# Side-chain replacements in a nanobody designed against bacterial thioredoxin

The target was a bacterial thioredoxin, with the sequence: MAQYTIPITDATFEAEVLQSELPVLVDFWAPWCGPCRMIGPVLEEYARDNAHRIKIVKLNVDEEQQWAGRFGVMSIPTMILFHKGKPVGQLVGFRPKHEMYRILDSALDKLETA

The starting binder was a nanobody (VHH), with the sequence: DVQLVESGGGLVQAGGSLRLSCAASGFTFSSYNMYWGRQAPGKGREWVSGISKSGRFTAYASSVKGRFTISRDNAKNTLYLQMNNLKPEDTALYYCARTERADYDDDYSLYWGQGTQVTVSS

The site centred on target Trp32, beside the active-site residues Cys33, Gly34 and Pro35, and extended to target Val61, Asp62, Gln65, Ala68 and the loop from Val73 to Ile76. Binder Asn33 in CDR1 and Ser52, Phe57 and Ala59 in CDR2 gathered around the tryptophan, while framework Trp47 lay against the active-site residues. Binder Arg56 hydrogen-bonded to target Gln65, and binder Thr58 paired with the backbone of the loop. Numbering is sequential along each chain and follows no antibody scheme.

All complexes were modelled, and the binding outcomes drawn from them are predictions rather than measurements. Each mutant was made from, and compared with, the best design so far.

## CDR3 and the residues around target Trp32

The first mutant combined T99M and D105Q in CDR3, where Thr99 had grazed target Trp32 and Asp105 had grazed target Pro31 and Arg37. With these replacements, predicted affinity stayed about the same, and the starting design was retained. Met99 rested against target Trp32 and Gln105 brushed target Arg37, but binder Asn33 lost its hydrogen bond to target Asp62, so a gain and a loss may have cancelled.

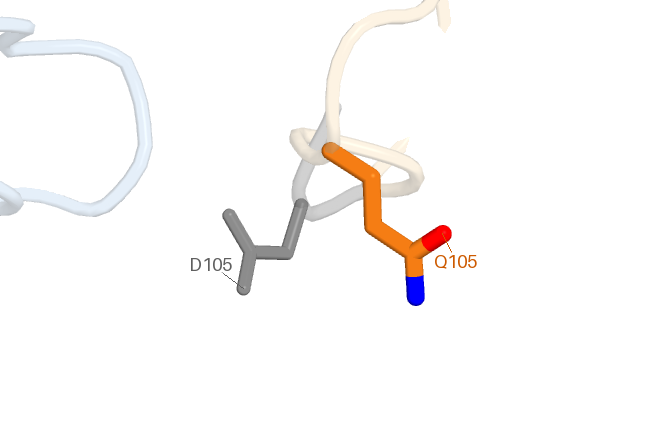
D105Q is shown with the old binder laid onto the new pose; in close-ups the old side chain is gray, the new one orange and target residues blue, though none is near enough here. Each close-up shows one of several predicted models, with close polar atoms joined by dashes; the text goes by what most predictions agree on, which may be fewer bonds.

The next mutant carried N33H, F57L and D103N. Asn33 had contacted target Trp32 and Asp62, Phe57 had lain among target Trp32, Val61, Gln65, Ala68, Val73 and Met74, and Asp103 had no lasting contact. The combination appeared detrimental to predicted binding. No reliable pose emerged, although the loss of a broad aromatic ring from a largely hydrophobic patch was one plausible cause.

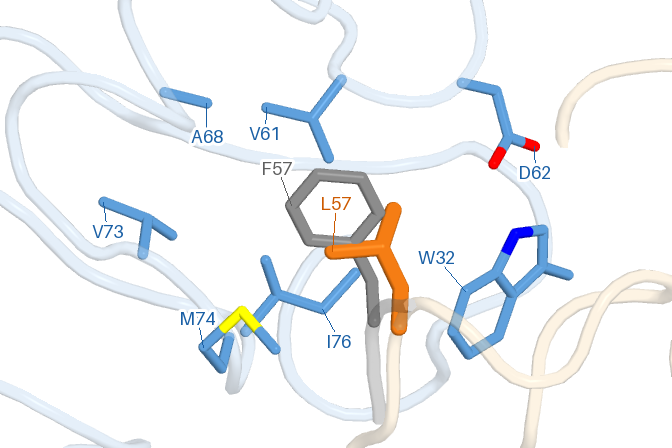
F57L is shown among target residues including Trp32, Val61, Val73 and Met74.

T99A alone shortened the CDR3 residue that lightly touched target Trp32. When it was made, binding was predicted to be better, and the mutant became the best design so far. Ala99 touched the tryptophan just as lightly, so contacts did not explain the gain. Removing a β-branched side chain may have eased the conformation at the base of CDR3.

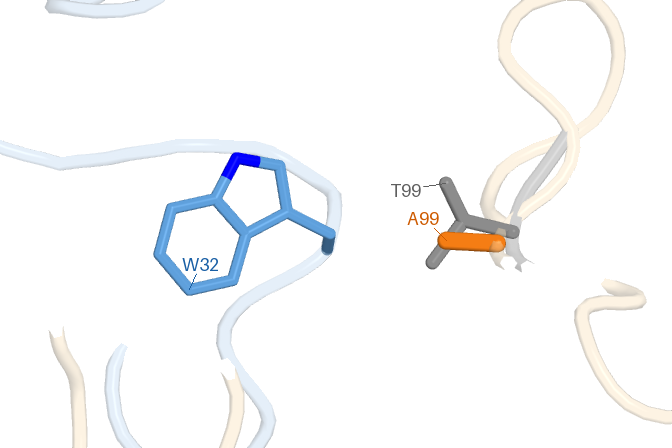
T99A is shown beside target Trp32.

N33Q lengthened the residue that met target Trp32 and Asp62, while R56K replaced an arginine that now only skimmed target Gln65, Gly69 and Met74. With this pair, the binder was expected to bind far less tightly, and it could not be placed with confidence. Both replacements were conservative, but the extra methylene of glutamine may have pushed the amide out of register with target Asp62.

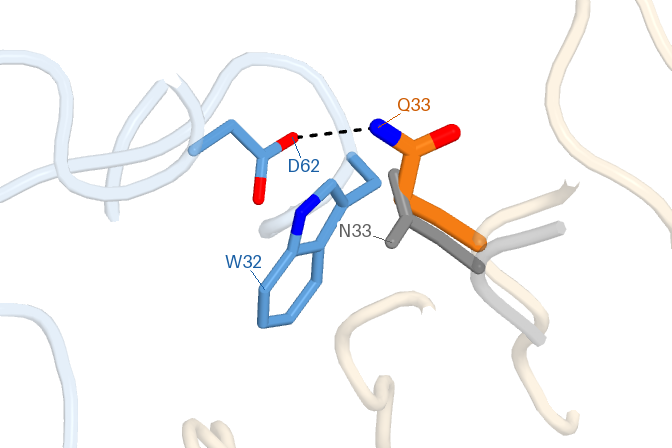
N33Q is shown with target Trp32 and Asp62.

N33V and R56G altered the same positions, and A99T restored threonine where alanine had grazed target Trp32. Predicted affinity decreased. Val33 still leaned on the tryptophan, Gly56 only brushed target Met74, and Thr99 made no persistent contact. The valine side chain cannot hydrogen-bond to target Asp62, which probably added to the cost of undoing T99A.

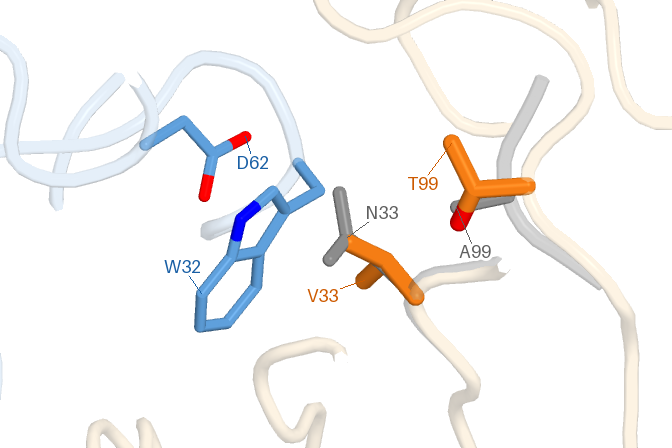
N33V and A99T are shown with target Trp32 and Asp62.

## CDR2 and the target loop around Met74

F57H, T58I and A99I changed the ring in the hydrophobic patch, the threonine whose backbone bonded to target Met74 and Ile76, and the alanine near target Trp32. Together they appeared harmful to binding in the model. His57 kept target Trp32, Val61 and Met74 and hydrogen-bonded to the backbone of target Val73, but no longer packed against target Gln65 or Ala68. Ile58 preserved the backbone pairing and lay against target Ser75, which lost its hydrogen bond to binder Lys65, and Ile99 pressed on target Trp32. A smaller, more polar ring may have suited the patch poorly, though β-branching had also returned at position 99.

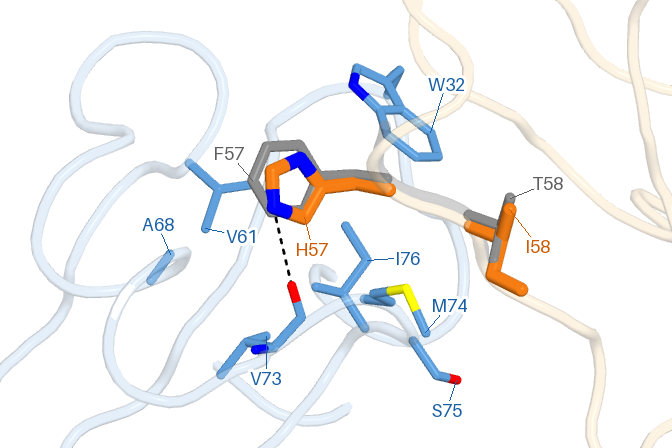
F57H and T58I are shown with target residues including Trp32, Val73, Met74 and Ser75.

Of the residues changed by S54T, R56G and R101E, only Arg56 had steadily reached the target, skimming Gln65, Gly69 and Met74. Once these replacements were made, modelled binding was poorer. Gly56 kept a faint contact with target Met74, and Thr54 and Glu101 formed no steady ones. Such small differences explained little; added flexibility in CDR2 or the charge reversal in CDR3 could have been responsible.

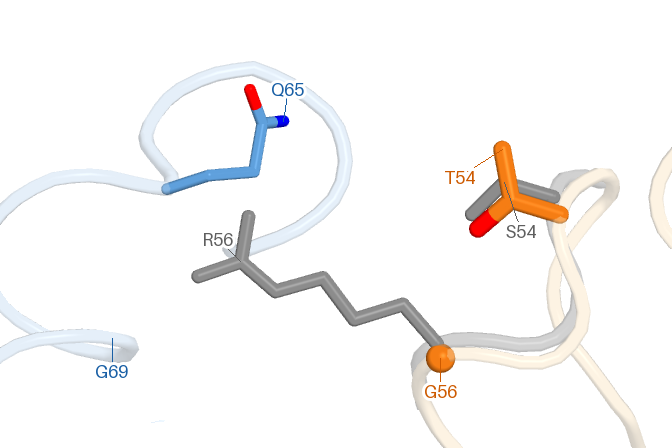
R56G and S54T are shown with target Gln65 and Gly69.

R56K, T58P and Y104A replaced the same peripheral arginine, the backbone-paired threonine, and a CDR3 tyrosine that lay against target Pro31 and Trp32. This mutant was expected to bind less tightly. Pro58 contacted target Ser75 and kept the bond to target Ile76 but lost that to target Met74, consistent with proline having no amide hydrogen. Binder Ser52 and Phe57 stopped packing against target Trp32, and Phe57 also left target Met74. Lys56 remained peripheral. New hydrogen bonds, from the Ala104 backbone to target Arg37 and from binder Lys65 to the backbone of target Val92, apparently did not make up for the loosened CDR2 and the missing ring.

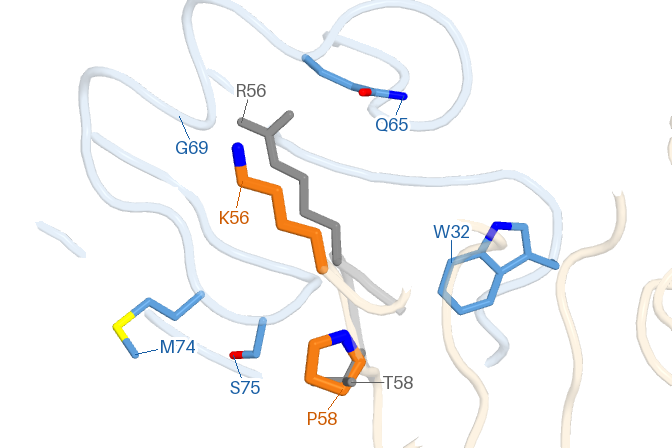
T58P and R56K are shown with target Trp32, Gln65, Gly69, Met74 and Ser75.

## The CDR2 and CDR3 flanks of target Trp32

S52Y, R56E and Y104W enlarged the serine against target Trp32 and the tyrosine against target Pro31 and Trp32, and reversed the charge near target Gln65. Computed affinity fell sharply, and no dependable pose was found. Crowding around the target tryptophan was a reasonable inference, although no single replacement could be blamed.

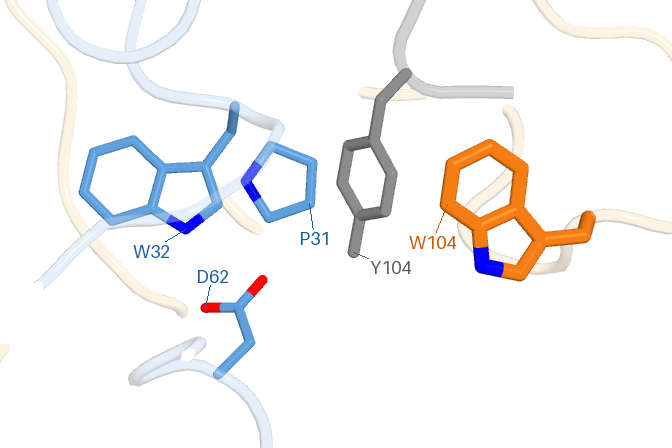
Y104W is shown with target Pro31, Trp32 and Asp62, the mutant laid onto the earlier design's pose.

N33V, I51A and Y104I all involved neighbours of target Trp32: Asn33 also bonded to target Asp62, Ile51 made only glancing contact, and Tyr104 also covered target Pro31. The set appeared detrimental to predicted binding. Val33 and Ile104 still met the tryptophan but lost those other partners, and Ala51 remained marginal. Binder Ala102 gained contact with target Pro31 and a backbone hydrogen bond with target Trp32, whereas binder Trp47 withdrew from target Cys33 and Gly34, and binder Ser52 from the tryptophan. Aliphatic side chains seemed incomplete substitutes for the amide and the aromatic ring.

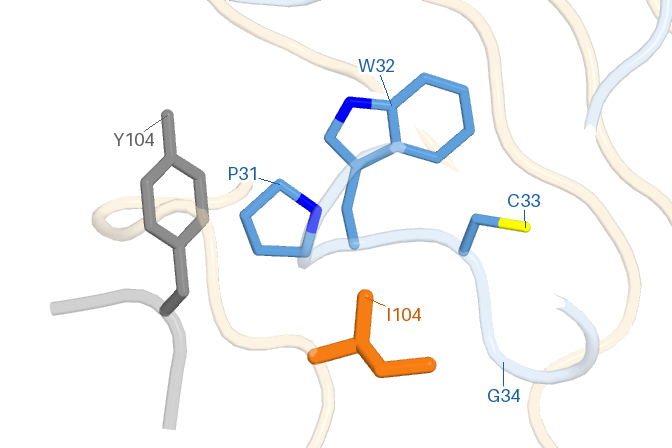
Y104I is shown with target Pro31, Trp32, Cys33 and Gly34, the old binder laid onto the new pose.

G50S alone added a small side chain to a CDR2 glycine that just reached target Trp32. When it was made, binding was predicted to be far poorer, and the complex could not be modelled reliably. Glycine probably left room, for the target's indole ring or for neighbouring binder residues, that even serine would obstruct.

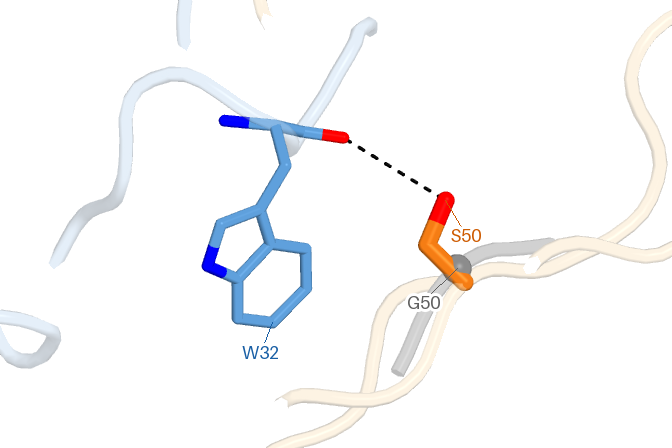
G50S is shown beside target Trp32.

G50I, S52L and Y104R replaced that glycine, the serine against target Trp32 and the tyrosine over target Pro31 and Trp32. With them, the binder was expected to bind much less tightly. There was no trustworthy pose to inspect, but the result agreed with space being limited at binder position 50, and perhaps at 52.

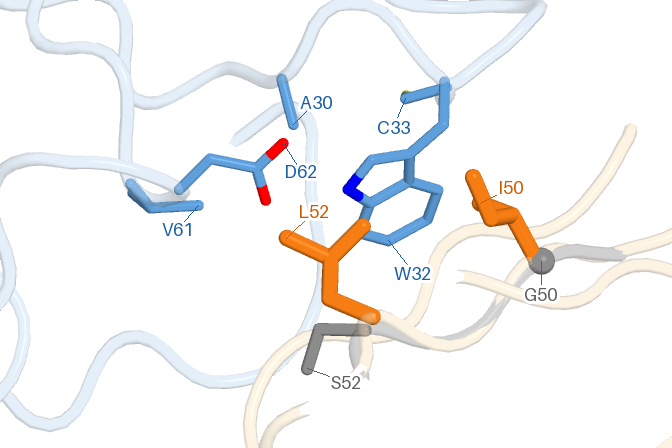
S52L and G50I are shown with target residues including Trp32, Cys33 and Val61, the mutant laid onto the earlier design's pose.

## The CDR2 strand

F57V and T58S trimmed the residues on the hydrophobic patch and along target Met74 and Ile76, while R101Q changed one with no steady contact. Predicted affinity declined. Ser58 kept the backbone pairing and Gln101 stayed free, but Val57 reached only target Trp32, Val61 and Ile76. Binder Tyr104 gained target Trp29 and binder Tyr108 gained target Pro31, yet the reduced coverage of the patch probably mattered more.

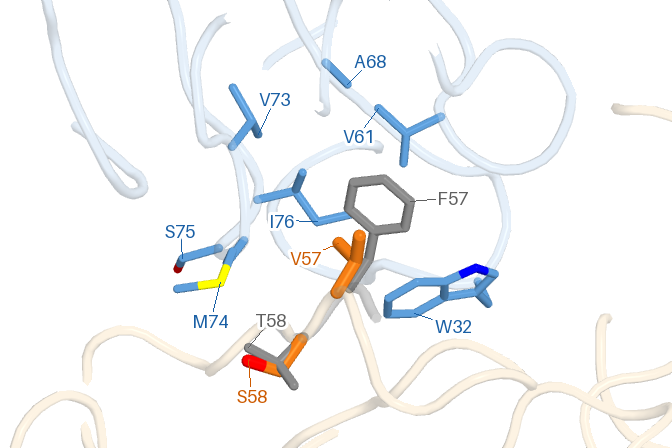
F57V and T58S are shown with target residues including Trp32, Val61, Met74 and Ile76.

I51V shortened a residue that grazed target Trp32, and T58I made the partner of target Met74 and Ile76 more hydrophobic. The pair appeared beneficial to modelled binding and joined Ala99 in the best design so far. Val51 remained marginal, while Ile58 kept the backbone bonds and added packing against target Ser75, which again lost its bond to binder Lys65. That packing may have supplied the gain, though I51V could have contributed. The earlier setback involving T58I therefore more likely arose from F57H or A99I.

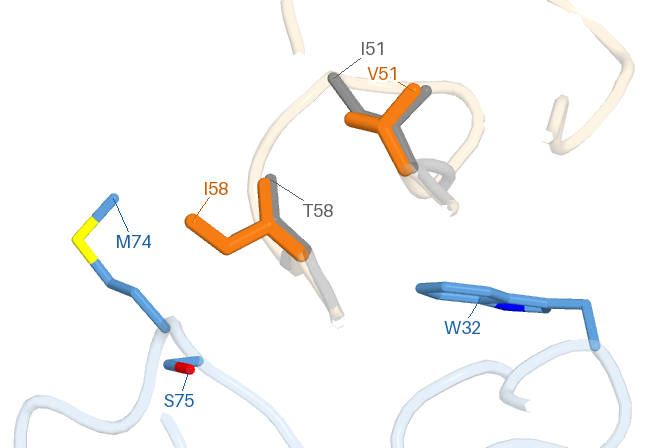
T58I and I51V are shown with target Trp32, Met74 and Ser75.

## The body of CDR3 and the neighbouring CDR2

E100D, Y108G and L110Y changed CDR3 residues that had no stable contact with the target. Once they were made, binding was predicted to be better, and all three were carried forward. The new residues made no stable contact either, so any explanation, such as a more favourable loop conformation, remained conjecture.

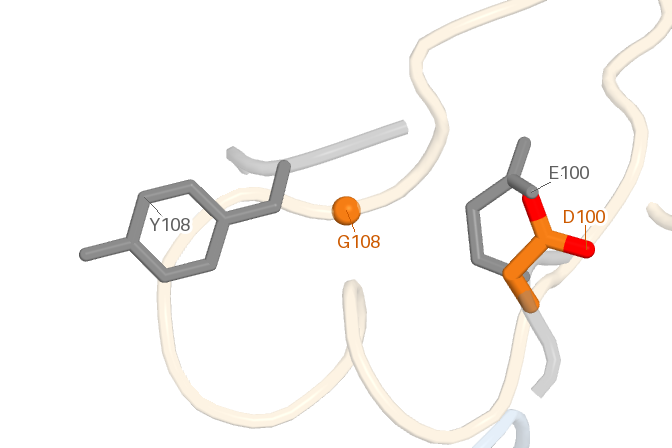
Y108G and E100D are shown with the old binder laid onto the new pose and no target residue near enough to draw.

G50S was then made in this new background, where Gly50 still grazed target Trp32. The mutant was expected to bind far less tightly and again had no reliable pose. The intervening replacements had apparently not relieved the constraint at this position.

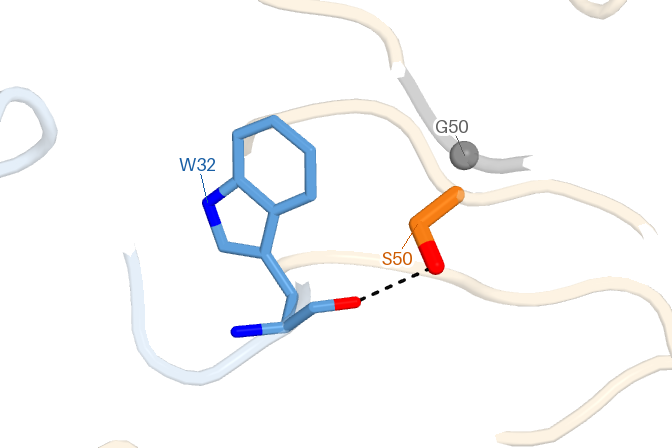
G50S is shown next to target Trp32.

S54T added a methyl group to a CDR2 serine without a steady target partner. Predicted affinity stayed roughly level, and the replacement was not kept. Thr54 also stood clear of the target, which probably explained the tolerance and suggested that R56G or R101E had caused the earlier loss involving S54T.

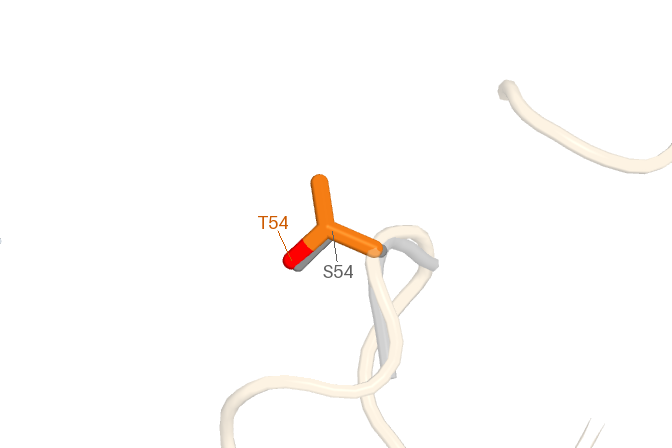
S54T is shown with no target residue near enough to draw.

R101P, A102G and S109P were made in CDR3, where Arg101 now formed a salt bridge with target Glu63 and the other two residues lacked lasting contacts. The combination appeared beneficial to predicted binding and became the best design so far. None of the new residues engaged the target steadily, the salt bridge disappeared, and binder Ala59 ceased to pack against target Trp32. Contacts thus did not account for the gain. Proline restricts a backbone and glycine permits unusual turns, so together they may have favoured a suitable loop shape.

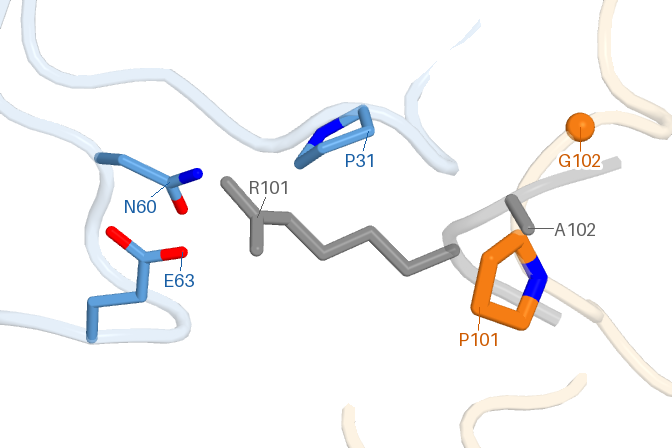
R101P and A102G are shown with target Pro31, Asn60 and Glu63.

G50Y and V51W placed large rings at positions that had grazed target Trp32, while F57A removed the ring spanning target Trp32, Val61, Gln65, Ala68, Val73, Met74 and Ile76. When these replacements were made, computed binding was far poorer, with no credible pose. The mutant probably crowded a tight space while leaving the hydrophobic patch uncovered.

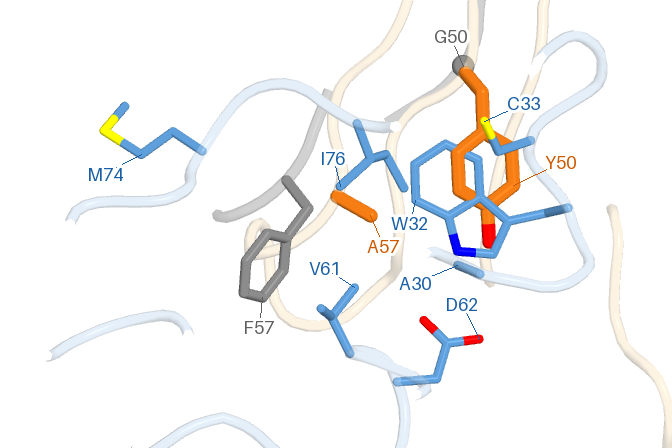
F57A and G50Y are shown with target residues including Trp32, Val61, Met74 and Ile76, the mutant laid onto the earlier design's pose.

## The whole interface

The best design overall carried I51V, T58I, T99A, E100D, R101P, A102G, Y108G, S109P and L110Y. It was predicted to bind far better than the starting nanobody, and its interface was modelled with confidence.

Its sequence was: DVQLVESGGGLVQAGGSLRLSCAASGFTFSSYNMYWGRQAPGKGREWVSGVSKSGRFIAYASSVKGRFTISRDNAKNTLYLQMNNLKPEDTALYYCARADPGDYDDDGPYYWGQGTQVTVSS

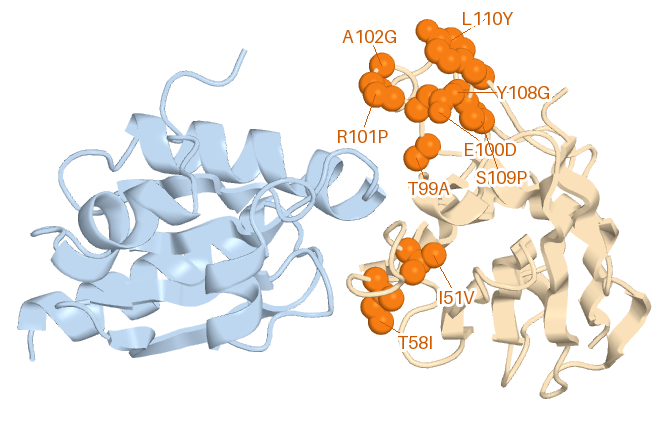
The final complex is shown with the target in pale blue, the binder in pale orange and the side chains that differ from the start as orange spheres.

The predictions favoured a binder that enclosed target Trp32 without crowding it. Asn33 supplied a short amide that also reached target Asp62, Trp47 covered target Trp32 through Pro35, and Tyr104 lay against target Pro31, Trp32 and Arg37. Phe57 provided a large, nonpolar ring for the patch around target Val61 and Met74. Between these sat small residues: Gly50, Ser52 and Ala59. Position 58 needed a backbone able to pair with target Met74 and Ile76, and isoleucine there added contact with target Ser75. Trp47 and Ala59 were never replaced, so their roles rested on contacts alone.

The clearest thing to avoid was a side chain at binder position 50. Mutants that enlarged Ser52, shrank Phe57, placed proline at 58, or replaced Asn33, Arg56 or Tyr104 were also disfavoured, although always in combination with other changes. The predicted gains came from leaving the central contacts intact while placing alanine at 99, pairing Val51 with Ile58, and changing CDR3 residues that lay mostly outside the interface.